A lone phenylalanine sits among valines, alanines and a leucine on one helix of the target, forming a greasy patch in a site otherwise crowded with arginines. The target is an HTH iclR-type domain-containing protein from Myxococcaceae, possibly just one domain of it, and the binder is an 89-residue minibinder.

Target sequence: MCNPWRMSMKALGTLESKIERLVHEHLVEQQRLVKAAVERAFSVLAPAPSVAMQRRGTRVRRSSGALADLAERLLEAVQECPGETMAALAARVGEKPRALHRPMMRLKQEGRVRRAGERNATRYFPM

Starting binder: DEDELVDDIVDYVLYQADLPDFDTITDEYVSIDADGDVVWYRELTDEDGNVVQMLIVNYAEGTFRVYYRYESSSGEEQAGIIDVTEDDL

Predicted complex (target, then binder):
Amino acid sequence: MCNPWRMSMKALGTLESKIERLVHEHLVEQQRLVKAAVERAFSVLAPAPSVAMQRRGTRVRRSSGALADLAERLLEAVQECPGETMAALAARVGEKPRALHRPMMRLKQEGRVRRAGERNATRYFPM
Amino acid sequence: DEDELVDDIVDYVLYQADLPDFDTITDEYVSIDADGDVVWYRELTDEDGNVVQMLIVNYAEGTFRVYYRYESSSGEEQAGIIDVTEDDL
Repeated sequence: MCNPWRMSMKALGTLESKIERLVHEHLVEQQRLVKAAVERAFSVLAPAPSVAMQRRGTRVRRSSGALADLAERLLEAVQECPGETMAALAARVGEKPRALHRPMMRLKQEGRVRRAGERNATRYFPM
Repeated sequence: DEDELVDDIVDYVLYQADLPDFDTITDEYVSIDADGDVVWYRELTDEDGNVVQMLIVNYAEGTFRVYYRYESSSGEEQAGIIDVTEDDL
């Protein structure tokens, strides 16, 4: 018995290939335009060091134990209620959503949560 | 405070762009652009040698446009523009 998965992919034909190529070409052009706009912004908006600037040296912004503790509390909330939004998780943890972006990023990078969706409709799942 | 707000914006942008957490700020300043808008600059690194730079333009009350460019330690690049409001934070 042929693998239905393979036969379906072969039967989809050249139309899907053409659409895929056009979408890819469009996405590549969009990325190029965005990169150019970003480079223009840095060249125009990055002021000379001597003008109206307050420059500070290297500093660590990561909170040590407080960030780790918050991340574990957030993970527990995600495990108890999979598929919740950041707003709902923040309410369960007793924090503001803005306090949870960094802990959530840490959990994602550690492979402990995954996300689906965009912006405030993003939903979180344990891994 | 202002540093806290800027850090929250950085966290949001990193989160929205699906970029790594960066724990070290290696360069930062604030300025006023030609339109009179406040602009914050941050350059951040992580322990793996990845780098991100952000220009955060406060072009309206509670409204920010963030231009960012990212380079991994292996040379992978990403750039983008993300608009942020205080309600997003």

Every structure here is predicted, and every outcome is calculated from the modelled interface rather than measured.

At the start, the binder's strands cover that phenylalanine, Phe42, along with the target's Val38 and Leu45. The binder's first strand pairs with the target's arginine-rich loop around Arg59 and Arg61, while its helix lies against the target's His101 and Met105.

## Trial 1: Positions 55 and 89

L55Y+L89I is predicted to be harmless, ranking about level with the start. On the binder's third strand, Tyr55 keeps the leucine's contact with the target's Phe42 and also reaches Leu45, although binder Tyr41 loses touch with Phe42. At the binder's tail, Ile89 only grazes the target's Arg98, which the leucine rested against. Neither swap is kept.

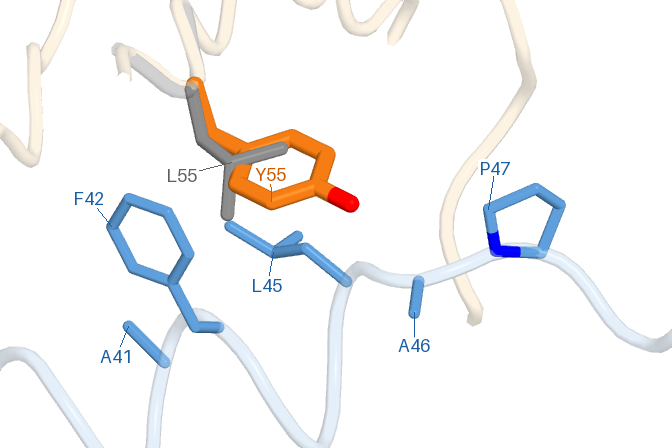
L55Y near the target's Phe42 and Leu45, with the old side chain gray, the new one orange and target residues blue. Here and below, any dashes link polar atoms that lie close in one sampled model; only those that persist from model to model count as bonds in the text.

## Trial 2: Positions 15 and 55

Y15L+L55F is favored by the calculation. On the binder's helix, Leu15 gives up the tyrosine's contacts with the target's Met86 and Tyr124, keeps His101 and Met104, and adds Met105. Its backbone still hydrogen-bonds to the target's Arg115, and now so does that of its neighbor Gln16.

Phe55 spreads from the target's Phe42 onto Leu45 and Ala46. Both new side chains are nonpolar and meet largely nonpolar surfaces, so either could contribute. The pair is carried forward.

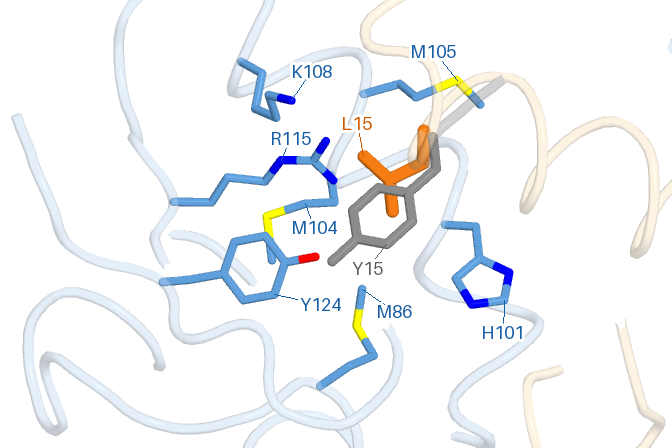
Y15L among the target's His101, Met104, Met105 and Arg115.

## Trial 3: Positions 15 and 20

L15V+P20S ranks lower than the best design so far. The shorter Val15 still touches the target's His101 but no longer reaches Met104 or Met105, and nearby binder residues Asp11, Tyr12 and Gln16 also lose contacts. Ser20, in the following loop, settles against the target's Gln109. An underfilled patch is a plausible cause, though removing the proline may also loosen the loop. Both swaps are dropped.

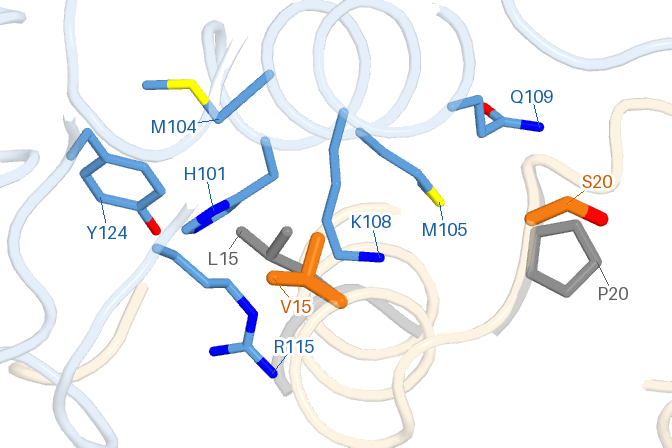
L15V and P20S beside the target's His101, Met104, Met105 and Gln109.

## Trial 4: Positions 80 and 82

G80H+I82M, on the binder's fifth strand, is predicted to be helpful. His80 only skims the target's Val34 and Val38, as the glycine did, and Met82 brushes Arg119, where the isoleucine had no lasting contact. Farther away, binder Asp7 gains a salt bridge to the target's Arg59, and binder Asp21 leans on Arg106. The swapped residues' own contacts do not explain the gain. Both are kept.

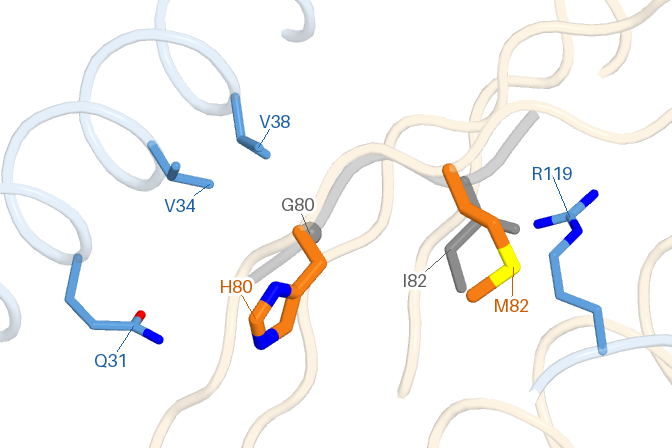
G80H and I82M with the target's Val34, Val38 and Arg119.

## Trial 5: Position 17

A17Q leaves the ranking essentially unchanged. At the end of the binder's helix, alanine and glutamine alike make only passing contact with the target's Arg115, so the longer polar side chain finds no partner. Binder Asp21 loses contacts with the target's Arg106 and Gln109, at no evident cost. Alanine stays.

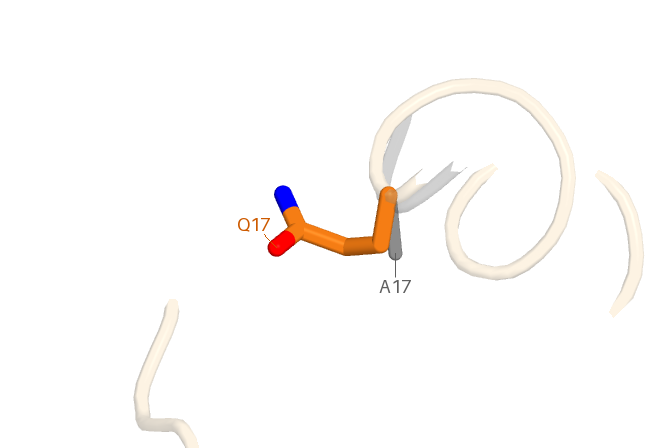
A17Q, with no target residue close enough to be drawn.

## Trial 6: Position 88

With D88E, the design ranks higher. In the binder's tail, Glu88 preserves the aspartate's salt bridge to the target's Arg119 and also lies against Asn120. Binder Tyr12 gains a hydrogen bond to the Asn120 backbone, and binder Leu89 settles on the target's Arg98. The charge is the same, so the extra methylene probably lets the tail sit more comfortably while holding its salt bridge. The swap joins the best design so far.

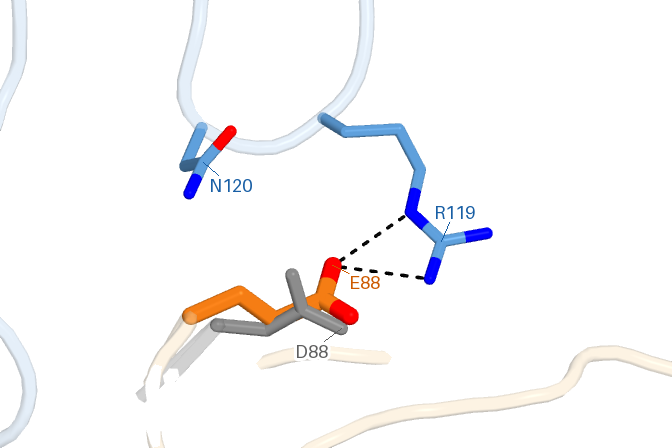
D88E next to the target's Arg119 and Asn120.

## Trial 7: Position 39

V39I is neutral in the calculation. On the binder's second strand, the added methyl group turns a glancing contact with the target's Leu45 into proper packing, and binder Ile32 meets the target's Met53. Binder Phe55, Val57 and Tyr67 already cover Leu45, which may be why more contact brings no benefit. Valine remains.

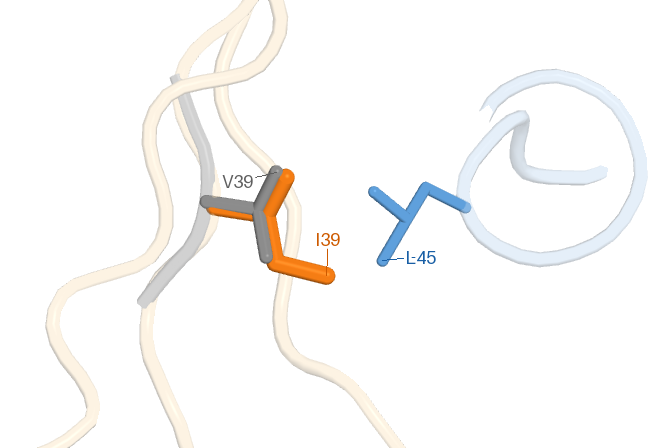
V39I beside the target's Leu45.

## Trial 8: Position 82

M82L is predicted to be harmless. In the best design so far, binder Met82 has come to rest against the target's Arg119, whereas the shorter, branched leucine hardly reaches it. That contact therefore seems dispensable, but with nothing gained the methionine is retained.

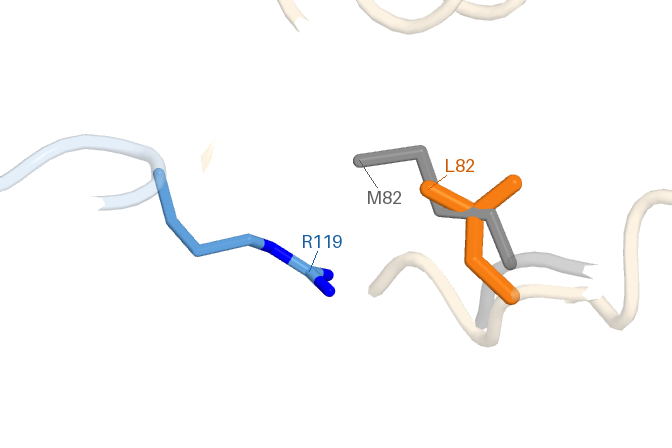
M82L near the target's Arg119.

## Trial 9: Position 68

The calculation is indifferent to Y68Q. This position on the binder's fourth strand is only marginally in touch with the target's Val38 and Phe42, with either side chain. Neighboring positions along a strand point opposite ways, and here it is binder Tyr67 and Arg69 that face the target. The swap is not adopted.

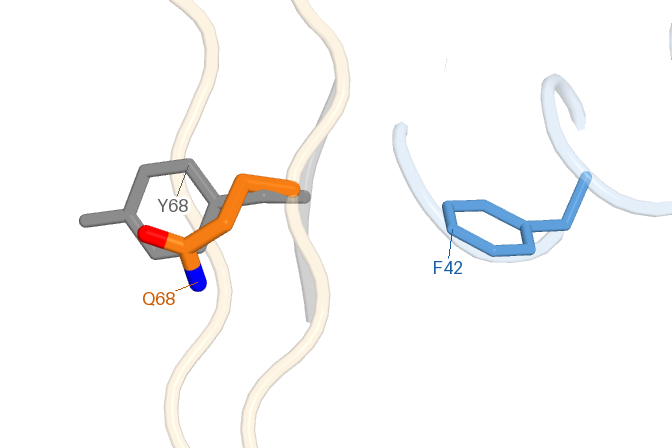
Y68Q near the target's Phe42.

## Trial 10: Positions 19 and 77

L19F+E77R ranks about the same as the best design so far. In the loop after the binder's helix, Phe19 scarcely touches the target's Met105, just like the leucine. On the fifth strand, Arg77 abandons the glutamate's salt bridge to the target's Lys35, while binder Asp21 picks one up with Arg61. The Lys35 bridge may be too peripheral to matter, or its loss may be offset. Neither swap goes forward.

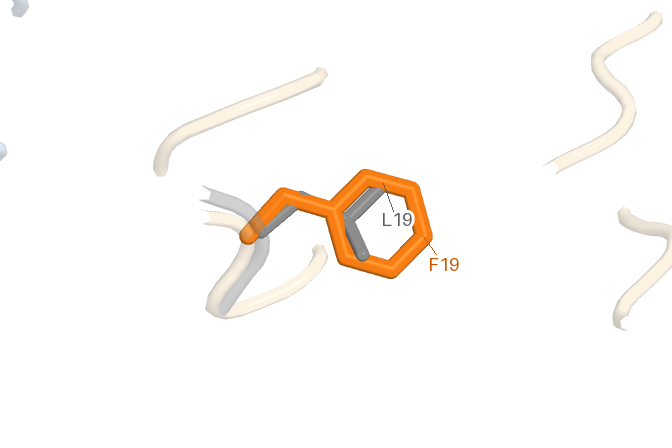
L19F, with no target residue near enough to appear.

## Trial 11: Position 29

Y29W is disfavored by the calculation. On the binder's first strand, Tyr29 fits against the target's Pro47, Ala52 and Arg55. Tryptophan keeps only Arg55, and binder Ser31 also comes away from Pro47. The bulkier ring apparently cannot sit in the same place along this loop, so a larger side chain ends up touching less. Tyrosine stays.

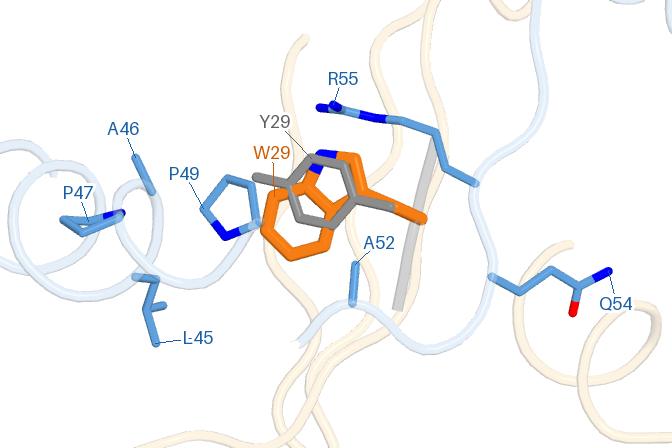
Y29W with the target's Pro47, Ala52 and Arg55.

## Trial 12: Position 55

F55Y makes no clear difference to the prediction. Binder Tyr55 still covers the target's Phe42 and Leu45 but loses Ala46, and binder Val30 gives up its backbone pairing with the target's Met53. Phenylalanine is retained.

Tyrosine has now ranked level with both phenylalanine and, alongside another swap, leucine. This hints that position 15 supplied much of the gain in trial 2, although Y15L has not been tested alone.

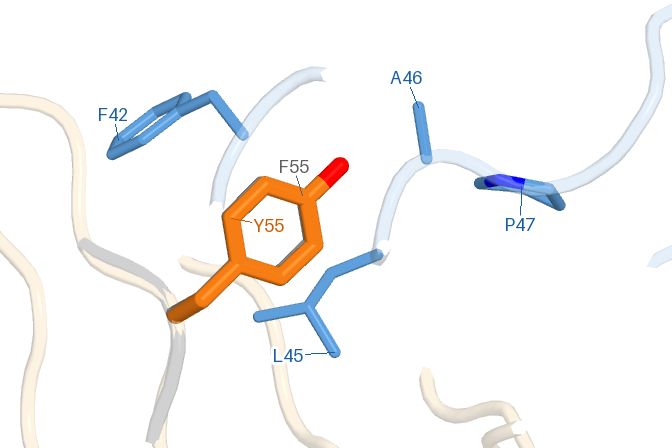
F55Y against the target's Phe42, Leu45 and Ala46.

## Trial 13: Positions 18 and 25

D18Y+I25E is predicted to be very harmful. Binder Tyr18 trades the aspartate's salt bridges with the target's Lys108 and Arg115 for packing and a hydrogen bond. On the first strand, Glu25 gains a salt bridge to the target's Arg59 but loses the isoleucine's contact with Arg61, and binder Glu28 loses its backbone pairing with Arg56.

Arginine has a hydrocarbon stem as well as a charged tip, so a nonpolar neighbor can suit it as well as an acid. Lost charge pairing, a disturbed strand or both could explain the drop. Both swaps are discarded.

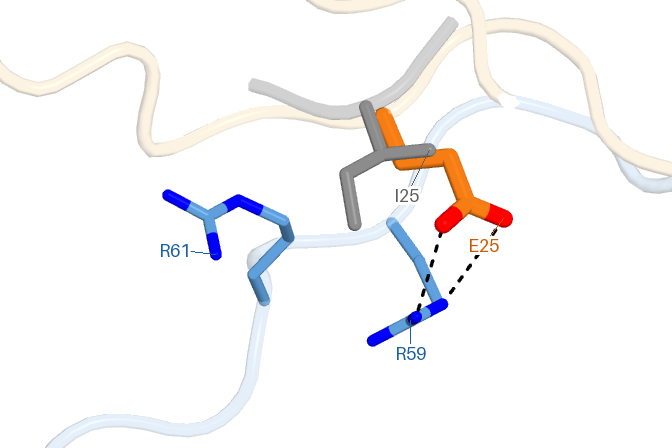
I25E beside the target's Arg59 and Arg61.

## Trial 14: Positions 17 and 88

A17E+E88Q ranks lower. Binder Glu17 forms a new salt bridge with the target's Arg119, but the uncharged Gln88 lets go of both Arg119 and Asn120. Hydrogen bonds from binder Tyr12 and Asp83 to the same target loop disappear too. Together with trial 6, this suggests that an acid at position 88 anchors the region, though Glu17 could share the blame. Neither swap is kept.

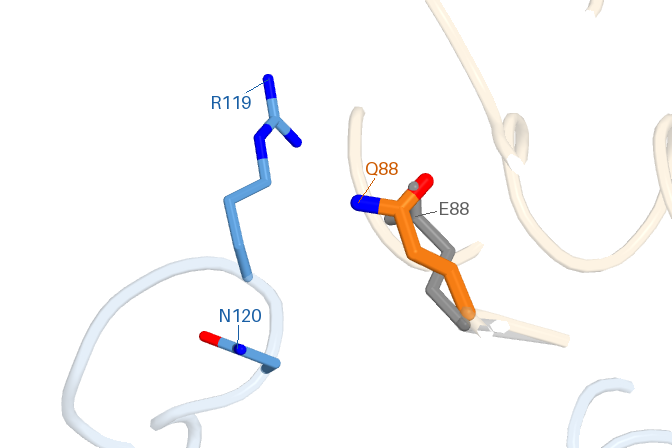
E88Q near the target's Arg119 and Asn120.

## Trial 15: Positions 21 and 89

The calculation disfavors D21E+L89K. In the loop after the binder's helix, Glu21 keeps the aspartate's salt bridge to the target's Arg102 but not the one to Arg106. Lys89 puts a positive charge beside the target's Arg98, where leucine had packed, and binder Tyr12 loses its hydrogen bond to the target's Asn120. Repulsion is a likely contributor, but this trial cannot separate the swaps. Both are dropped.

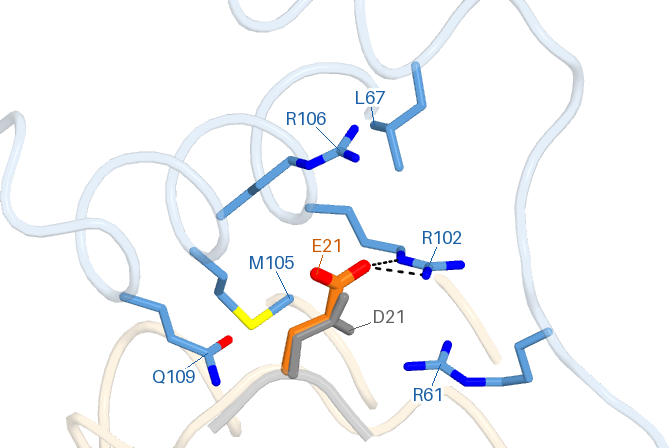
D21E with the target's Arg61, Arg102 and Arg106.

## Trial 16: Positions 12 and 15

Y12R+L15M ranks far lower than the best design so far. Binder Arg12 still touches the target's His101 and hydrogen-bonds to Asn120, but brings positive charge to an already basic surface. Met15 reaches the target's Met86 while losing Met104 and the backbone hydrogen bond to Arg115. Binder Asp7, Gln16 and Glu28 also lose polar contacts, which suggests a wider shift that either swap might cause. Neither is adopted.

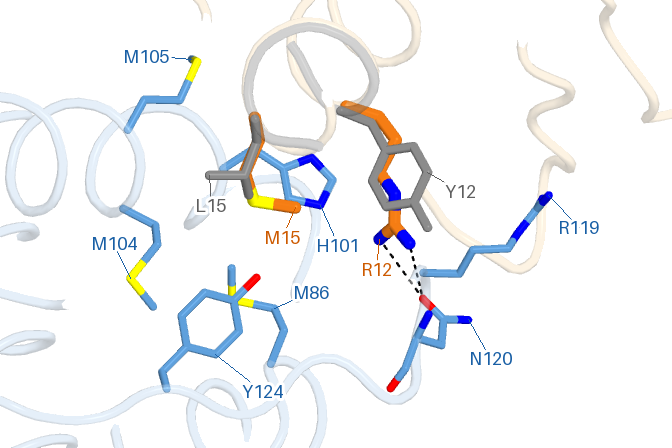
L15M and Y12R among the target's Met86, His101, Met104, Met105 and Asn120.

## Trial 17: Position 89

L89I on its own is predicted to be harmless. Binder Ile89 only brushes the target's Pro97, Arg98 and His101, where leucine lay firmly against Arg98. As in trial 1, close packing at the binder's last residue appears optional. Leucine remains.

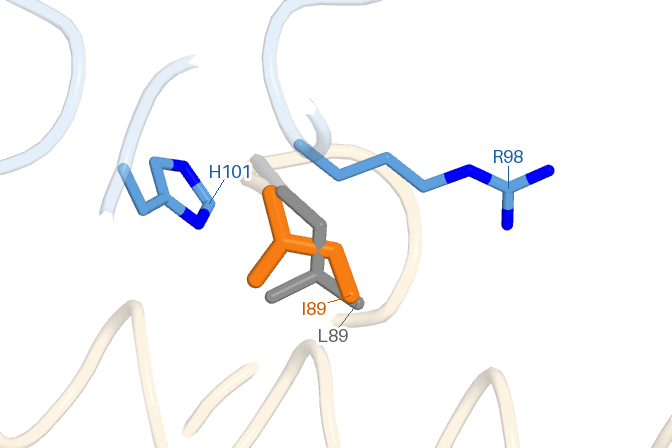
L89I beside the target's Arg98 and His101.

## Trial 18: Position 21

D21E alone ranks level with the best design so far. This time binder Glu21 holds salt bridges with both Arg102 and Arg106 of the target, so either acid seems to serve. That points to L89K as the likely cause of the drop in trial 15. Aspartate stays.

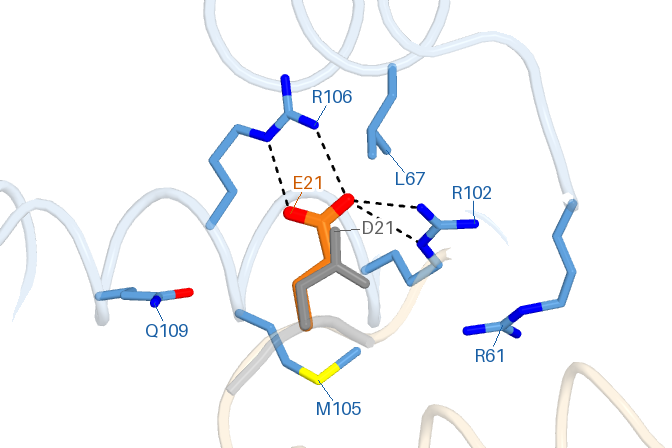
D21E facing the target's Arg102 and Arg106.

## The resulting design

The best design overall comes from trial 6 and carries Y15L+L55F+G80H+I82M+D88E. It ranks far higher than the start, and its interface is predicted with confidence.

Final binder: DEDELVDDIVDYVLLQADLPDFDTITDEYVSIDADGDVVWYRELTDEDGNVVQMFIVNYAEGTFRVYYRYESSSGEEQAHIMDVTEDEL

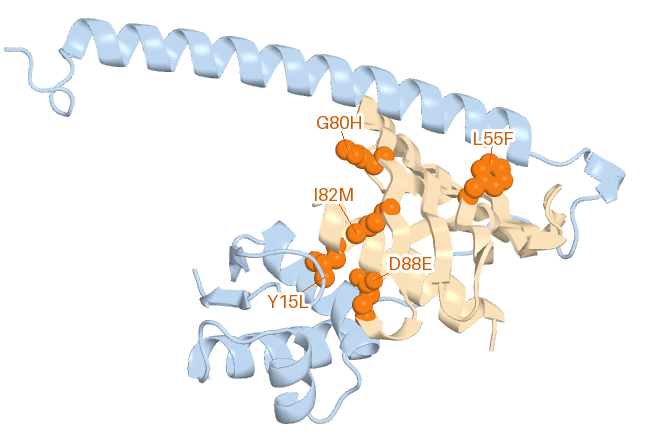
The whole final complex, with the target pale blue, the binder pale orange and the side chains that differ from the start shown as orange spheres.

## What this target wants

The predictions favor an acidic binder with well-fitted nonpolar contacts. Glutamate at binder position 88, paired with the target's Arg119, is the clearest single gain. The preferred design also places Asp18 against the target's Lys108 and Arg115, and either acid works at position 21, facing Arg102 and Arg106. Untested acids at binder positions 3, 7, 8, 11, 27 and 28 meet other arginines.

On the binder's helix, the calculation prefers designs with Tyr12 and Leu15 against the target's surface around His101, Met104 and Met105. On the first strand, it favors those with Ile25 along the target's Arg59 and Arg61, and Tyr29 against Pro47 and Ala52. Binder position 55 accepts either phenylalanine or tyrosine over the target's Phe42 and Leu45. His80 and Met82 are predicted to help as a pair, for unclear reasons.

The predictions argue against tryptophan at binder position 29 and lysine at 89. With less certainty, because the swaps came in pairs, they also warn against arginine at 12, valine or methionine at 15, glutamate at 25, and removing the charge at 18 or 88.